Client: The target is an HTH araC/xylS-type domain-containing protein from Sphingobacterium cellulitidis: MKNISPNTKQEIVEKIQAWKKKKSYLRSDYSLNAFCGEIGYNYKYLSFIINQEFNCDFPTFINNLRFLNMIEIVDALEENQFYKLEAVAKASGFSTYAKFAHFIRTNMGLSPKDYFLIRKKTKFLISLGSLP

The starting antibody Fv is: VH: QVQLVESGGGLVQPGRSLRLSCAASGFSFDFFTMHWVRQVPGKGLEWVSGINDGGSRAVYADFVKGRFTIARDNAKNSLFLQMNSLRAEDTALYYCAKGLQFSPGGFSGMDVWGQGTTVTVSS VL: AIQMTQSPSSLSASVGDRVTITCRTSQTVGKFLNWYQQKPGKAPKLLIYDASKLQSGVPSRFSGSGYGTDFTLTISSLQPEDFATYFCQQSLPEIAAFGQGTKVEIK

A model of the two together, with the target as the first chain:
Amino acid sequence: MKNISPNTKQEIVEKIQAWKKKKSYLRSDYSLNAFCGEIGYNYKYLSFIINQEFNCDFPTFINNLRFLNMIEIVDALEENQFYKLEAVAKASGFSTYAKFAHFIRTNMGLSPKDYFLIRKKTKFLISLGSLP
Amino acid sequence: QVQLVESGGGLVQPGRSLRLSCAASGFSFDFFTMHWVRQVPGKGLEWVSGINDGGSRAVYADFVKGRFTIARDNAKNSLFLQMNSLRAEDTALYYCAKGLQFSPGGFSGMDVWGQGTTVTVSS
Amino acid sequence: AIQMTQSPSSLSASVGDRVTITCRTSQTVGKFLNWYQQKPGKAPKLLIYDASKLQSGVPSRFSGSGYGTDFTLTISSLQPEDFATYFCQQSLPEIAAFGQGTKVEIK
């Protein structure tokens, strides 16, 4: 793997941060080629940076972001608001419930239902406007 | 080089306020959960609070009881802890810690820690 | 709030010994159990995350196991630099709590 200069690394990281805000990963067909095109660097560079910065491969990197989007959706629902995990998973970019369930069991060690039940029982203070 | 530097500790009287800051560098700050953990010398670790990557959700230990507020400024790579109504039992070394990134659910452990800033609450 | 109990609270061991520390939670945390090492005057160092995954740069003599409520940290052959206090920590999900610690001392 060739060495990436500190300036190039910083540029890629900044582009990845900007890319994250666009939420392109919510498309179920989002690909490494699309990612490379959006960031403007080749697969070799981006794969290395993702591994170095996030300790994961590209599919895991994308699925982690998709899952965090699911958490955002569920946490924003009112306590008694009805939802289906399959629908939220699809809205977050998971192509099938089976893929989502496998991802959750592999990474959480819990069933999808158990994980989100625990979250529902846990009350969170949402505090965006507390910055001085 | 990944680094967290805490500041803002000091000696304060009970009932007063103090604001801790943590400057982060060397990593993509806005991808990671951030945490405050405290430790009384010679005692165990006590998690105080955590905040998600975007700053939209904050979680607190029960002993906080609405006295502390965690916040982050992702544009400035900074984490804060506003501590109000301080008590003698809040005396501790306060660490800033970075969550291990891309554990689903936003948190799997804290892989980078600062050196801590000391808060002493006494008359 | 999830209660965390480490056993033992302290132990004495010799270099080369196999050391086992346990952590029990009051309710299931799945795999959300982490282990830290702390030496006097230093910040904690992450050893094991997600029950069994070794953090980068941590020697392979450290291993973790468990799922749900019962977890174990094992040091297969204790080295002089391993004398420290060890903490388990659950983080299910976004809520954290530490065990009370286990001090490992030279015999």
């Amino acid at each position: 793997m060739k060495n990436i200069s500190p300036n190039t690394k910083q540029e890629i990281v900044e582009k990845i941060q900007a890319w994250k805000k666009k939420k392109s990963y919510l498309r179920s067909d989002y690909s490494l080629n699309a990612f490379c095109g959006e960031i403007g660097y080749n697969y070799k560079y981006l794969s290395f940076i993702i591994n170095q910065e996030f300790n994961c491969d590209f599919p895991t990197f994308i699925n982690n972001l998709r899952f965090l989007n699911m958490i955002e959706i569920v946490d924003a629902l009112e306590e008694n608001q009805f939802y289906k995990l399959e629908a939220v998973a699809k809205a977050s970019g998971f192509s099938t419930y089976a893929k989502f369930a496998h991802f959750i069991r592999t990474n959480m060690g819990l069933s999808p239902k158990d994980y989100f039940l625990i979250r529902k029982k846990t009350k969170f203070l949402i505090s965006l406007g507390s910055l001085p | 080089q990944v680094q967290l530097v805490e500041s803002g500790g000091g000696l304060v009287q009970p009932g007063r306020s103090l604001r801790l800051s943590c400057a982060a560098s060397g990593f993509s700050f806005d991808f990671f959960t951030m945490h405050w953990v405290r430790q009384v010398p010679g005692k165990g670790l006590e998690w105080v609070s955590g905040i998600n990557d975007g700053g939209s959700r904050a979680v607190y230990a029960d002993f906080v009881k609405g006295r502390f507020t965690i916040a982050r400024d992702n544009a400035k790579n900074s984490l804060f802890l506003q501590m109000n109504s301080l008590r003698a039992e809040d005396t501790a070394l306060y660490y800033c810690a970075k969550g291990l990134q891309f554990s689903p659910g936003g948190f799997s452990g804290m892989d980078v820690w600062g050196q801590g800033t000391t808060v002493t609450v006494s008359s | 709030a999830i209660q965390m109990t480490q056993s033992p609270s302290s132990l004495s061991a010799s270099v080369g010994d196999r050391v086992t520390i346990t952590c029990r939670t009051s309710q299931t945390v799945g795999k959300f159990l982490n282990w830290y090492q702390q030496k006097p005057g230093k910040a904690p160092k992450l050893l094991i995350y997600d029950a069994s995954k070794l953090q980068s740069g941590v020697p392979s003599r450290f291993s973790g196991s468990g799922y749900g409520t019962d977890f174990t940290l094992t040091i297969s052959s204790l080295q002089p630099e391993d004398f420290a206090t060890y903490f388990c920590q659950q983080s299910l999900p976004e809520i954290a709590a530490f065990g009370q610690g286990t001090k490992v001392e030279i015999k």

Consultant: All structures and outcomes here are computed predictions, untested by experiment.

Client: Numbering runs sequentially along each chain, with H: and L: marking the binder's heavy and light chains and target residues unprefixed. L:G30 grazes L110. Does G to V at position L:30 hurt binding?

Consultant: No, it is predicted to help, and the swap is kept. Valine rests against L110, probably supplying hydrophobic contact that glycine cannot.

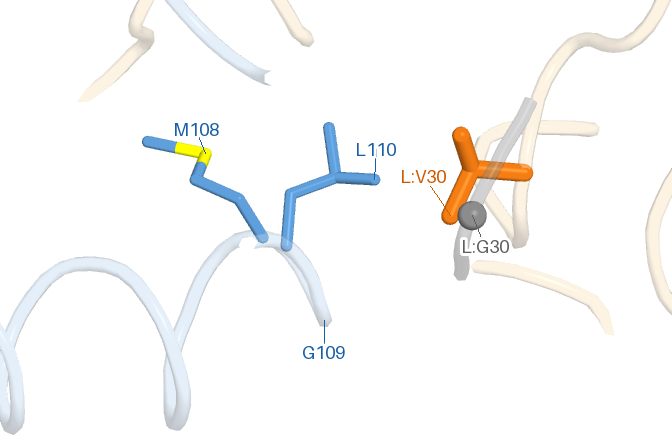
G to V at L:30 near L110, with the old residue gray, the new orange and the target blue. Here and below, any dashes link polar atoms that lie close in one sampled model; the text follows the consensus of the predictions, so the two can differ.

Client: H:G105 brushes Y115. Does G to M at position H:105 disrupt association?

Consultant: Yes, modelled association suffers. Methionine reaches F67, M108 and Y115, so the contacts alone don't explain the loss.

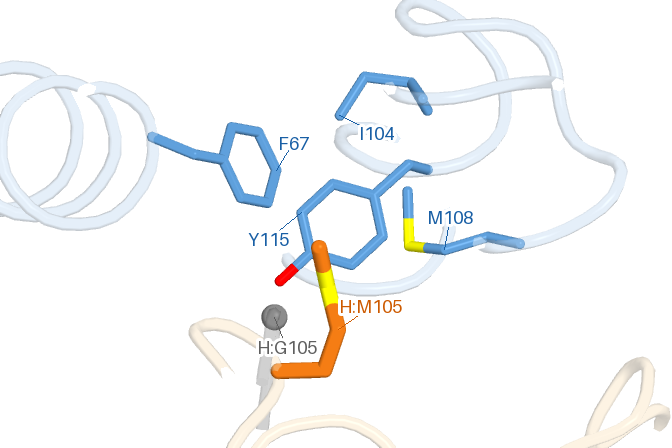
G to M at H:105, near F67, M108 and Y115.

Client: H:F27 grazes E53, and L:F32 contacts M108. Does F to L at both positions enhance binding?

Consultant: No, predicted binding falls. Both leucines retain those contacts, leaving the cause unclear.

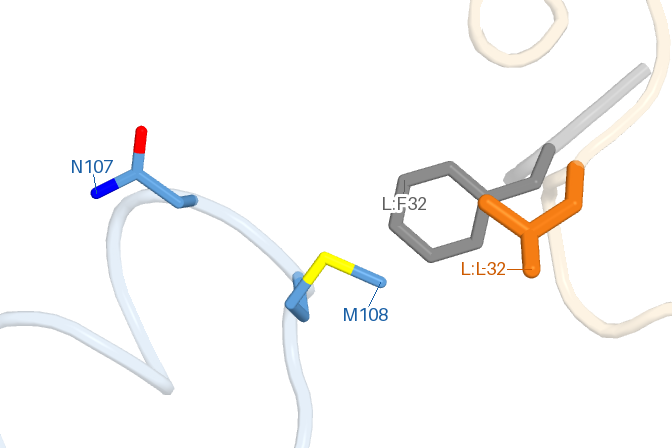
F to L at L:32, beside N107 and M108.

Client: H:S103 has no lasting target contact. Does S to D at position H:103 hurt binding?

Consultant: No, computed binding is essentially unchanged, probably because aspartate finds no partner either. Serine stays.

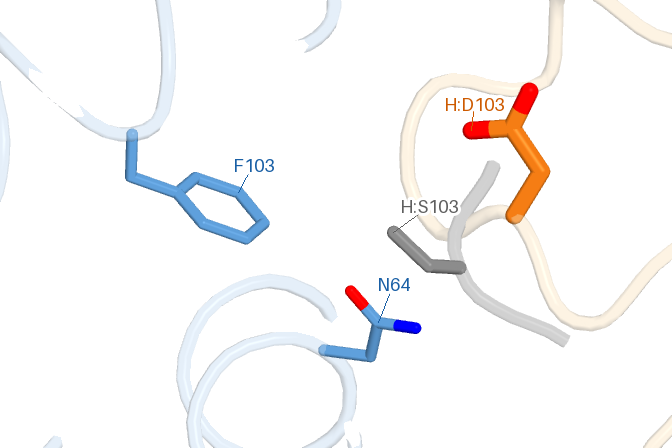
S to D at H:103, with N64 and F103.

Client: H:F31 nestles among I16, Q17, K20, F54, F61 and L65, while L:F32 meets M108. Does F to W at position H:31, with F to G at L:32, disrupt association?

Consultant: Yes, predicted association weakens. Tryptophan keeps the same neighbours, while glycine loses M108. That loss may matter, but this step cannot separate the swaps.

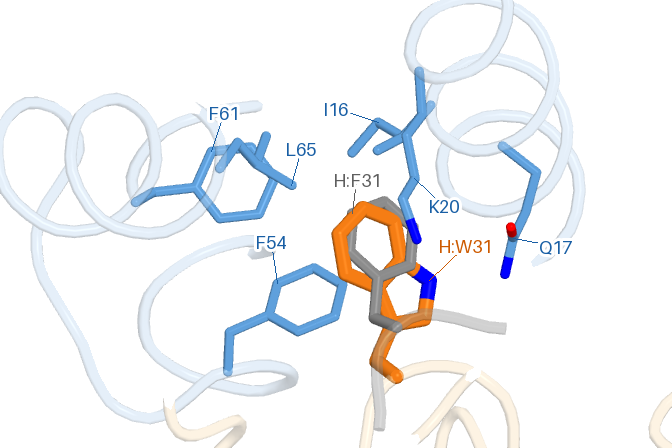
F to W at H:31, among I16, F54, F61 and L65.

Client: In that same pocket, does F to Y at position H:31 alone enhance binding?

Consultant: No, it reduces modelled binding. Tyrosine hydrogen-bonds to the I16 backbone, but loses K20 and L65 as the binder shifts. The largely hydrophobic pocket seems to accommodate a hydroxyl poorly.

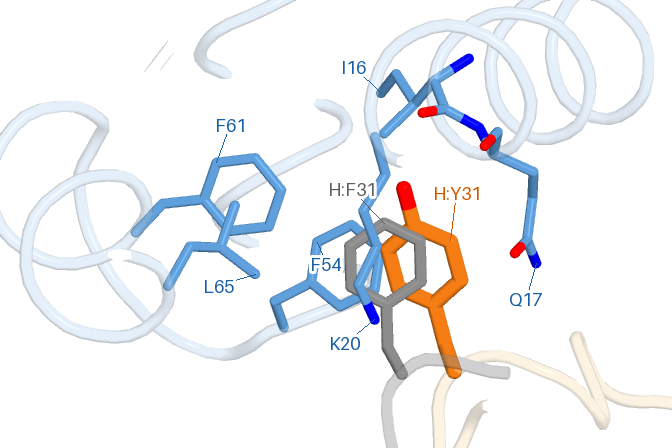
F to Y at H:31, among I16, K20 and L65.

Client: H:S28 hydrogen-bonds to E53 and touches F54, H:F31 occupies its pocket, and H:P104 meets L68. Do S to D at position H:28, F to L at H:31 and P to V at H:104 hurt binding?

Consultant: Yes, predicted binding drops sharply. The binder cannot be placed reliably, so its contacts are unknown. Repulsion between aspartate and E53 is only one possibility.

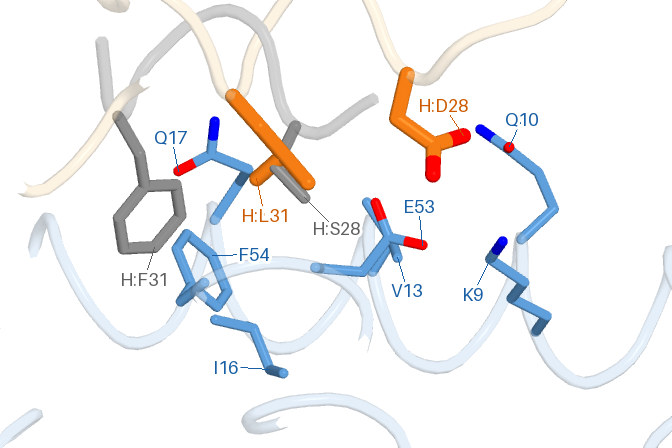
S to D at H:28 and F to L at H:31, with Q17, E53 and F54.

Client: H:F32 leans on F54, and L:F32 on M108. Does F to Y at position H:32, with F to L at L:32, disrupt association?

Consultant: No, computed association is about the same, and neither swap is kept. Both contacts survive, and tyrosine adds a hydrogen bond to the E53 backbone.

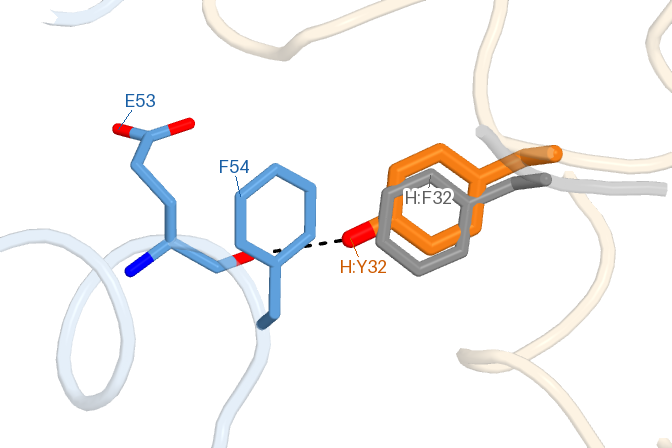
F to Y at H:32, beside E53 and F54.

Client: H:Q101 has no stable partner, H:F102 lies against F54, F61, N64, L65 and L68, and L:L92 grazes T122. Do Q to A at position H:101, F to G at H:102 and L to Y at L:92 enhance binding?

Consultant: No, predicted binding declines. Tyrosine gains M108 and I118, but alanine only brushes F54 and glycine N64. Losing the ring from that hydrophobic patch is the likeliest cause, though it isn't isolated.

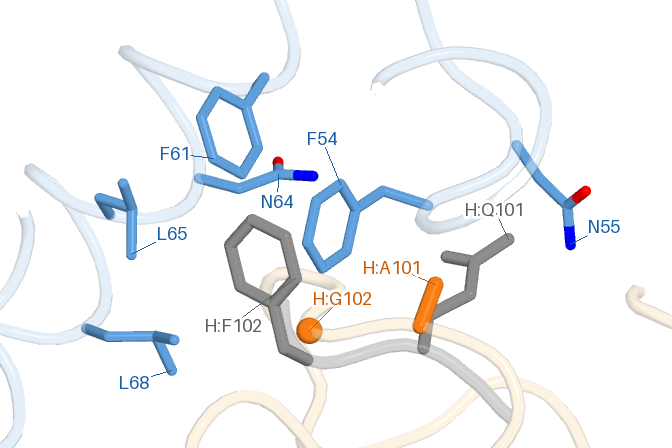
Q to A at H:101 and F to G at H:102, near F54, F61 and N64.

Client: H:F32 touches F54, and L:V30 touches L110. Does F to Y at position H:32, with V to G at L:30, hurt binding?

Consultant: Yes, it is expected to. Tyrosine only skims E53 and F54 here, and glycine gives up L110, plausibly undoing the first step's gain.

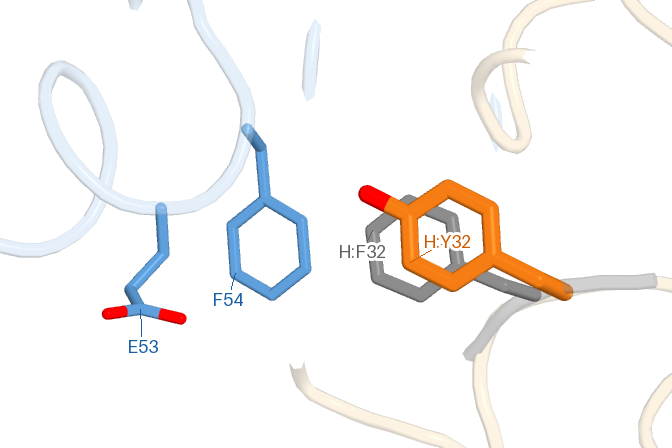
F to Y at H:32, with E53 and F54.

Client: L:L92 grazes T122, and L:P93 rests on Y115 and R119. Do L to T at position L:92 and P to D at L:93 disrupt association?

Consultant: Yes, modelled association worsens. Threonine has no steady partner, while aspartate gains a hydrogen bond to Y115 and a salt bridge with R119. Perhaps these cannot repay the loss of proline's rigidity.

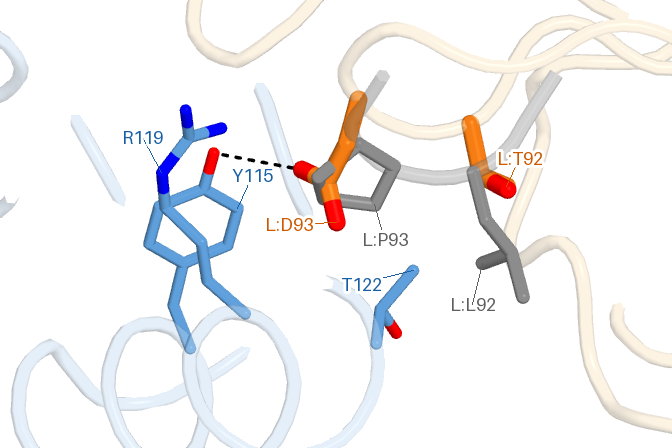
L to T at L:92 and P to D at L:93, near Y115, R119 and T122.

Client: Near those same residues, L:I95 contacts T122. Do L to E at position L:92, P to V at L:93 and I to F at L:95 enhance binding?

Consultant: No, computed binding decreases. Glutamate reaches F124 and L125, valine meets T122, and phenylalanine brushes L125. The binder moves, separating H:R57 from D75 and H:F31 from F61, which may outweigh the gains.

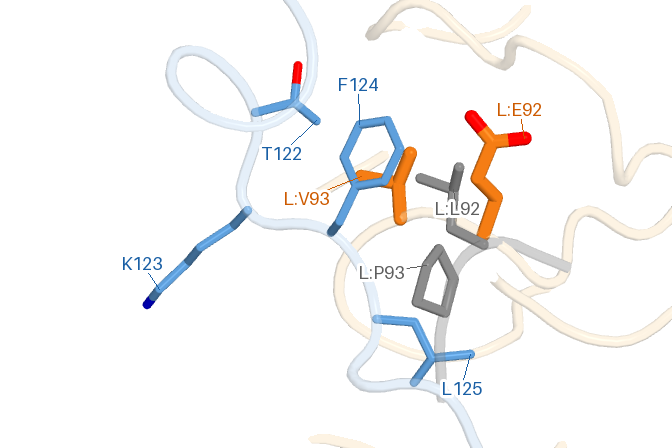
L to E at L:92 and P to V at L:93 near T122, F124 and L125, with the old binder overlaid on the new pose.

Client: H:S28 hydrogen-bonds to E53, H:S56 skims E72, and L:E94 pairs with R119 but sits near the negative D75. Do S to A at position H:28, S to M at H:56 and E to Y at L:94 hurt binding?

Consultant: No, predicted binding improves, making this the best design so far. Alanine contacts Q17 and F54, methionine only skims E72, and tyrosine hydrogen-bonds to D75 and R119. Relief of charge repulsion may contribute, though no swap is isolated.

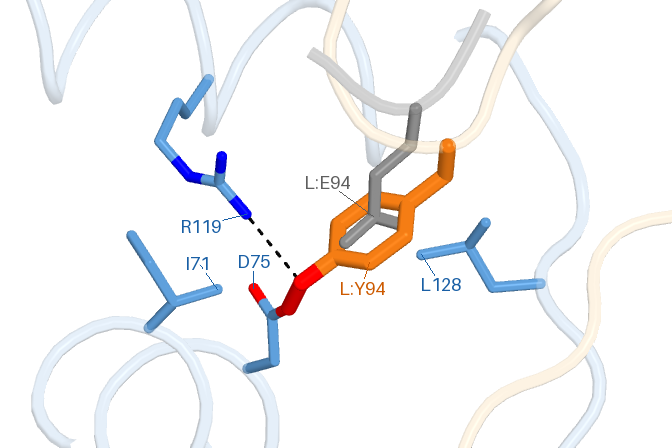
E to Y at L:94, beside D75 and R119.

Client: L:V30 now touches both L110 and I118. Does V to G at position L:30 disrupt association?

Consultant: Yes, modelled association weakens. Glycine loses both contacts, supporting the value of a hydrophobic side chain here.

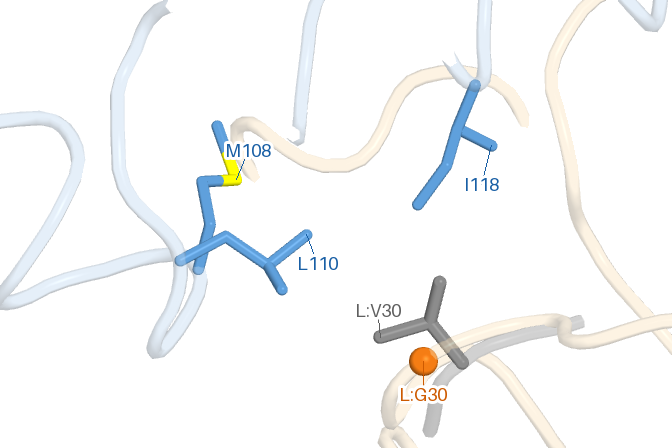
V to G at L:30, near L110 and I118.

Client: L:Y94 bonds to D75 and R119. Does Y to E at position L:94, with that same V to G at L:30, enhance binding?

Consultant: No, predicted binding falls steeply. The binder shifts, glycine merely brushes M108, and glutamate again pairs with R119 close to D75. The drop exceeds that for glycine alone, suggesting that negative charge is unwelcome at L:94.

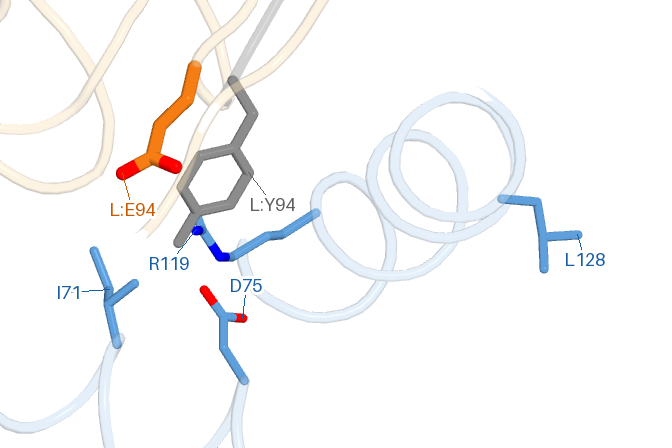
Y to E at L:94, beside D75 and R119.

Client: H:M56 skims E72, and L:Y94 still holds D75 and R119. Do M to S at position H:56 and Y to N at L:94 hurt binding?

Consultant: No, they are predicted to help, and both are kept. The binder repositions, with asparagine hydrogen-bonding to T122 and the R119 backbone and touching K123. Since H:56 hardly engages either way, the compact, neutral amide is the likelier contributor.

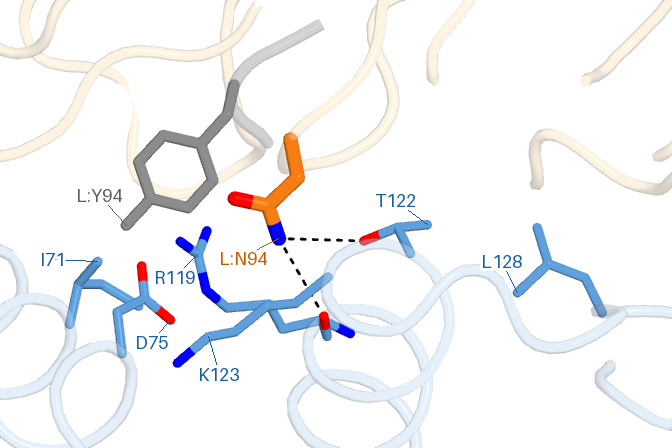
Y to N at L:94, near R119, T122 and K123.

Client: H:G105 grazes M108 and Y115, L:F32 rests against both, and L:V30 meets L110. Do G to F at position H:105, V to Q at L:30 and F to L at L:32 disrupt association?

Consultant: Yes, computed association suffers. The new phenylalanine reaches a patch including F67, M108 and Y115, but the binder shifts, both swapped light-chain residues disengage, and L:K31 loses N107 and M108. Those losses probably outweigh the gain.

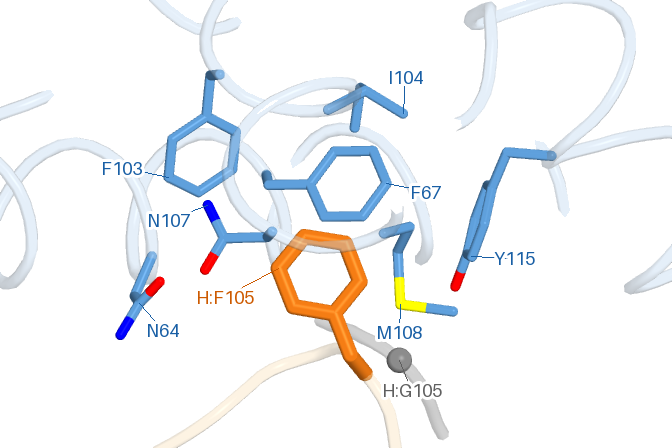
G to F at H:105, among F67, M108 and Y115.

Client: Which design is best overall?

Consultant: It carries S to A at H:28, G to V at L:30 and E to N at L:94, and is predicted to bind far better than the start, with a confidently modelled interface: VH: QVQLVESGGGLVQPGRSLRLSCAASGFAFDFFTMHWVRQVPGKGLEWVSGINDGGSRAVYADFVKGRFTIARDNAKNSLFLQMNSLRAEDTALYYCAKGLQFSPGGFSGMDVWGQGTTVTVSS VL: AIQMTQSPSSLSASVGDRVTITCRTSQTVVKFLNWYQQKPGKAPKLLIYDASKLQSGVPSRFSGSGYGTDFTLTISSLQPEDFATYFCQQSLPNIAAFGQGTKVEIK

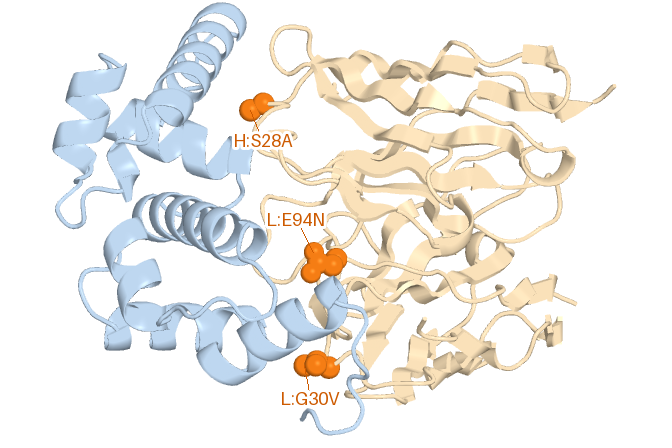
The final complex, with the target pale blue, the binder pale orange and changed side chains as orange spheres.

Client: What does this target want from a binder?

Consultant: The predictions favor phenylalanines at H:31 and H:102 against the hydrophobic surface around F54 and F61, and valine at L:30 against L110. They favor a neutral hydrogen-bonding residue at L:94, with asparagine in the best design. Alanine at H:28, phenylalanine at L:32 and proline at L:93 also fit, though that evidence comes from combined swaps. Salt bridges from H:D53 to K20 and H:R57 to D75 persist, but no step probes them directly.

The predictions argue against glycine at L:30, glutamate at L:94, tyrosine at H:31 and probably bulk at H:105. Extra contacts alone do not ensure better predicted binding, especially when existing ones are lost.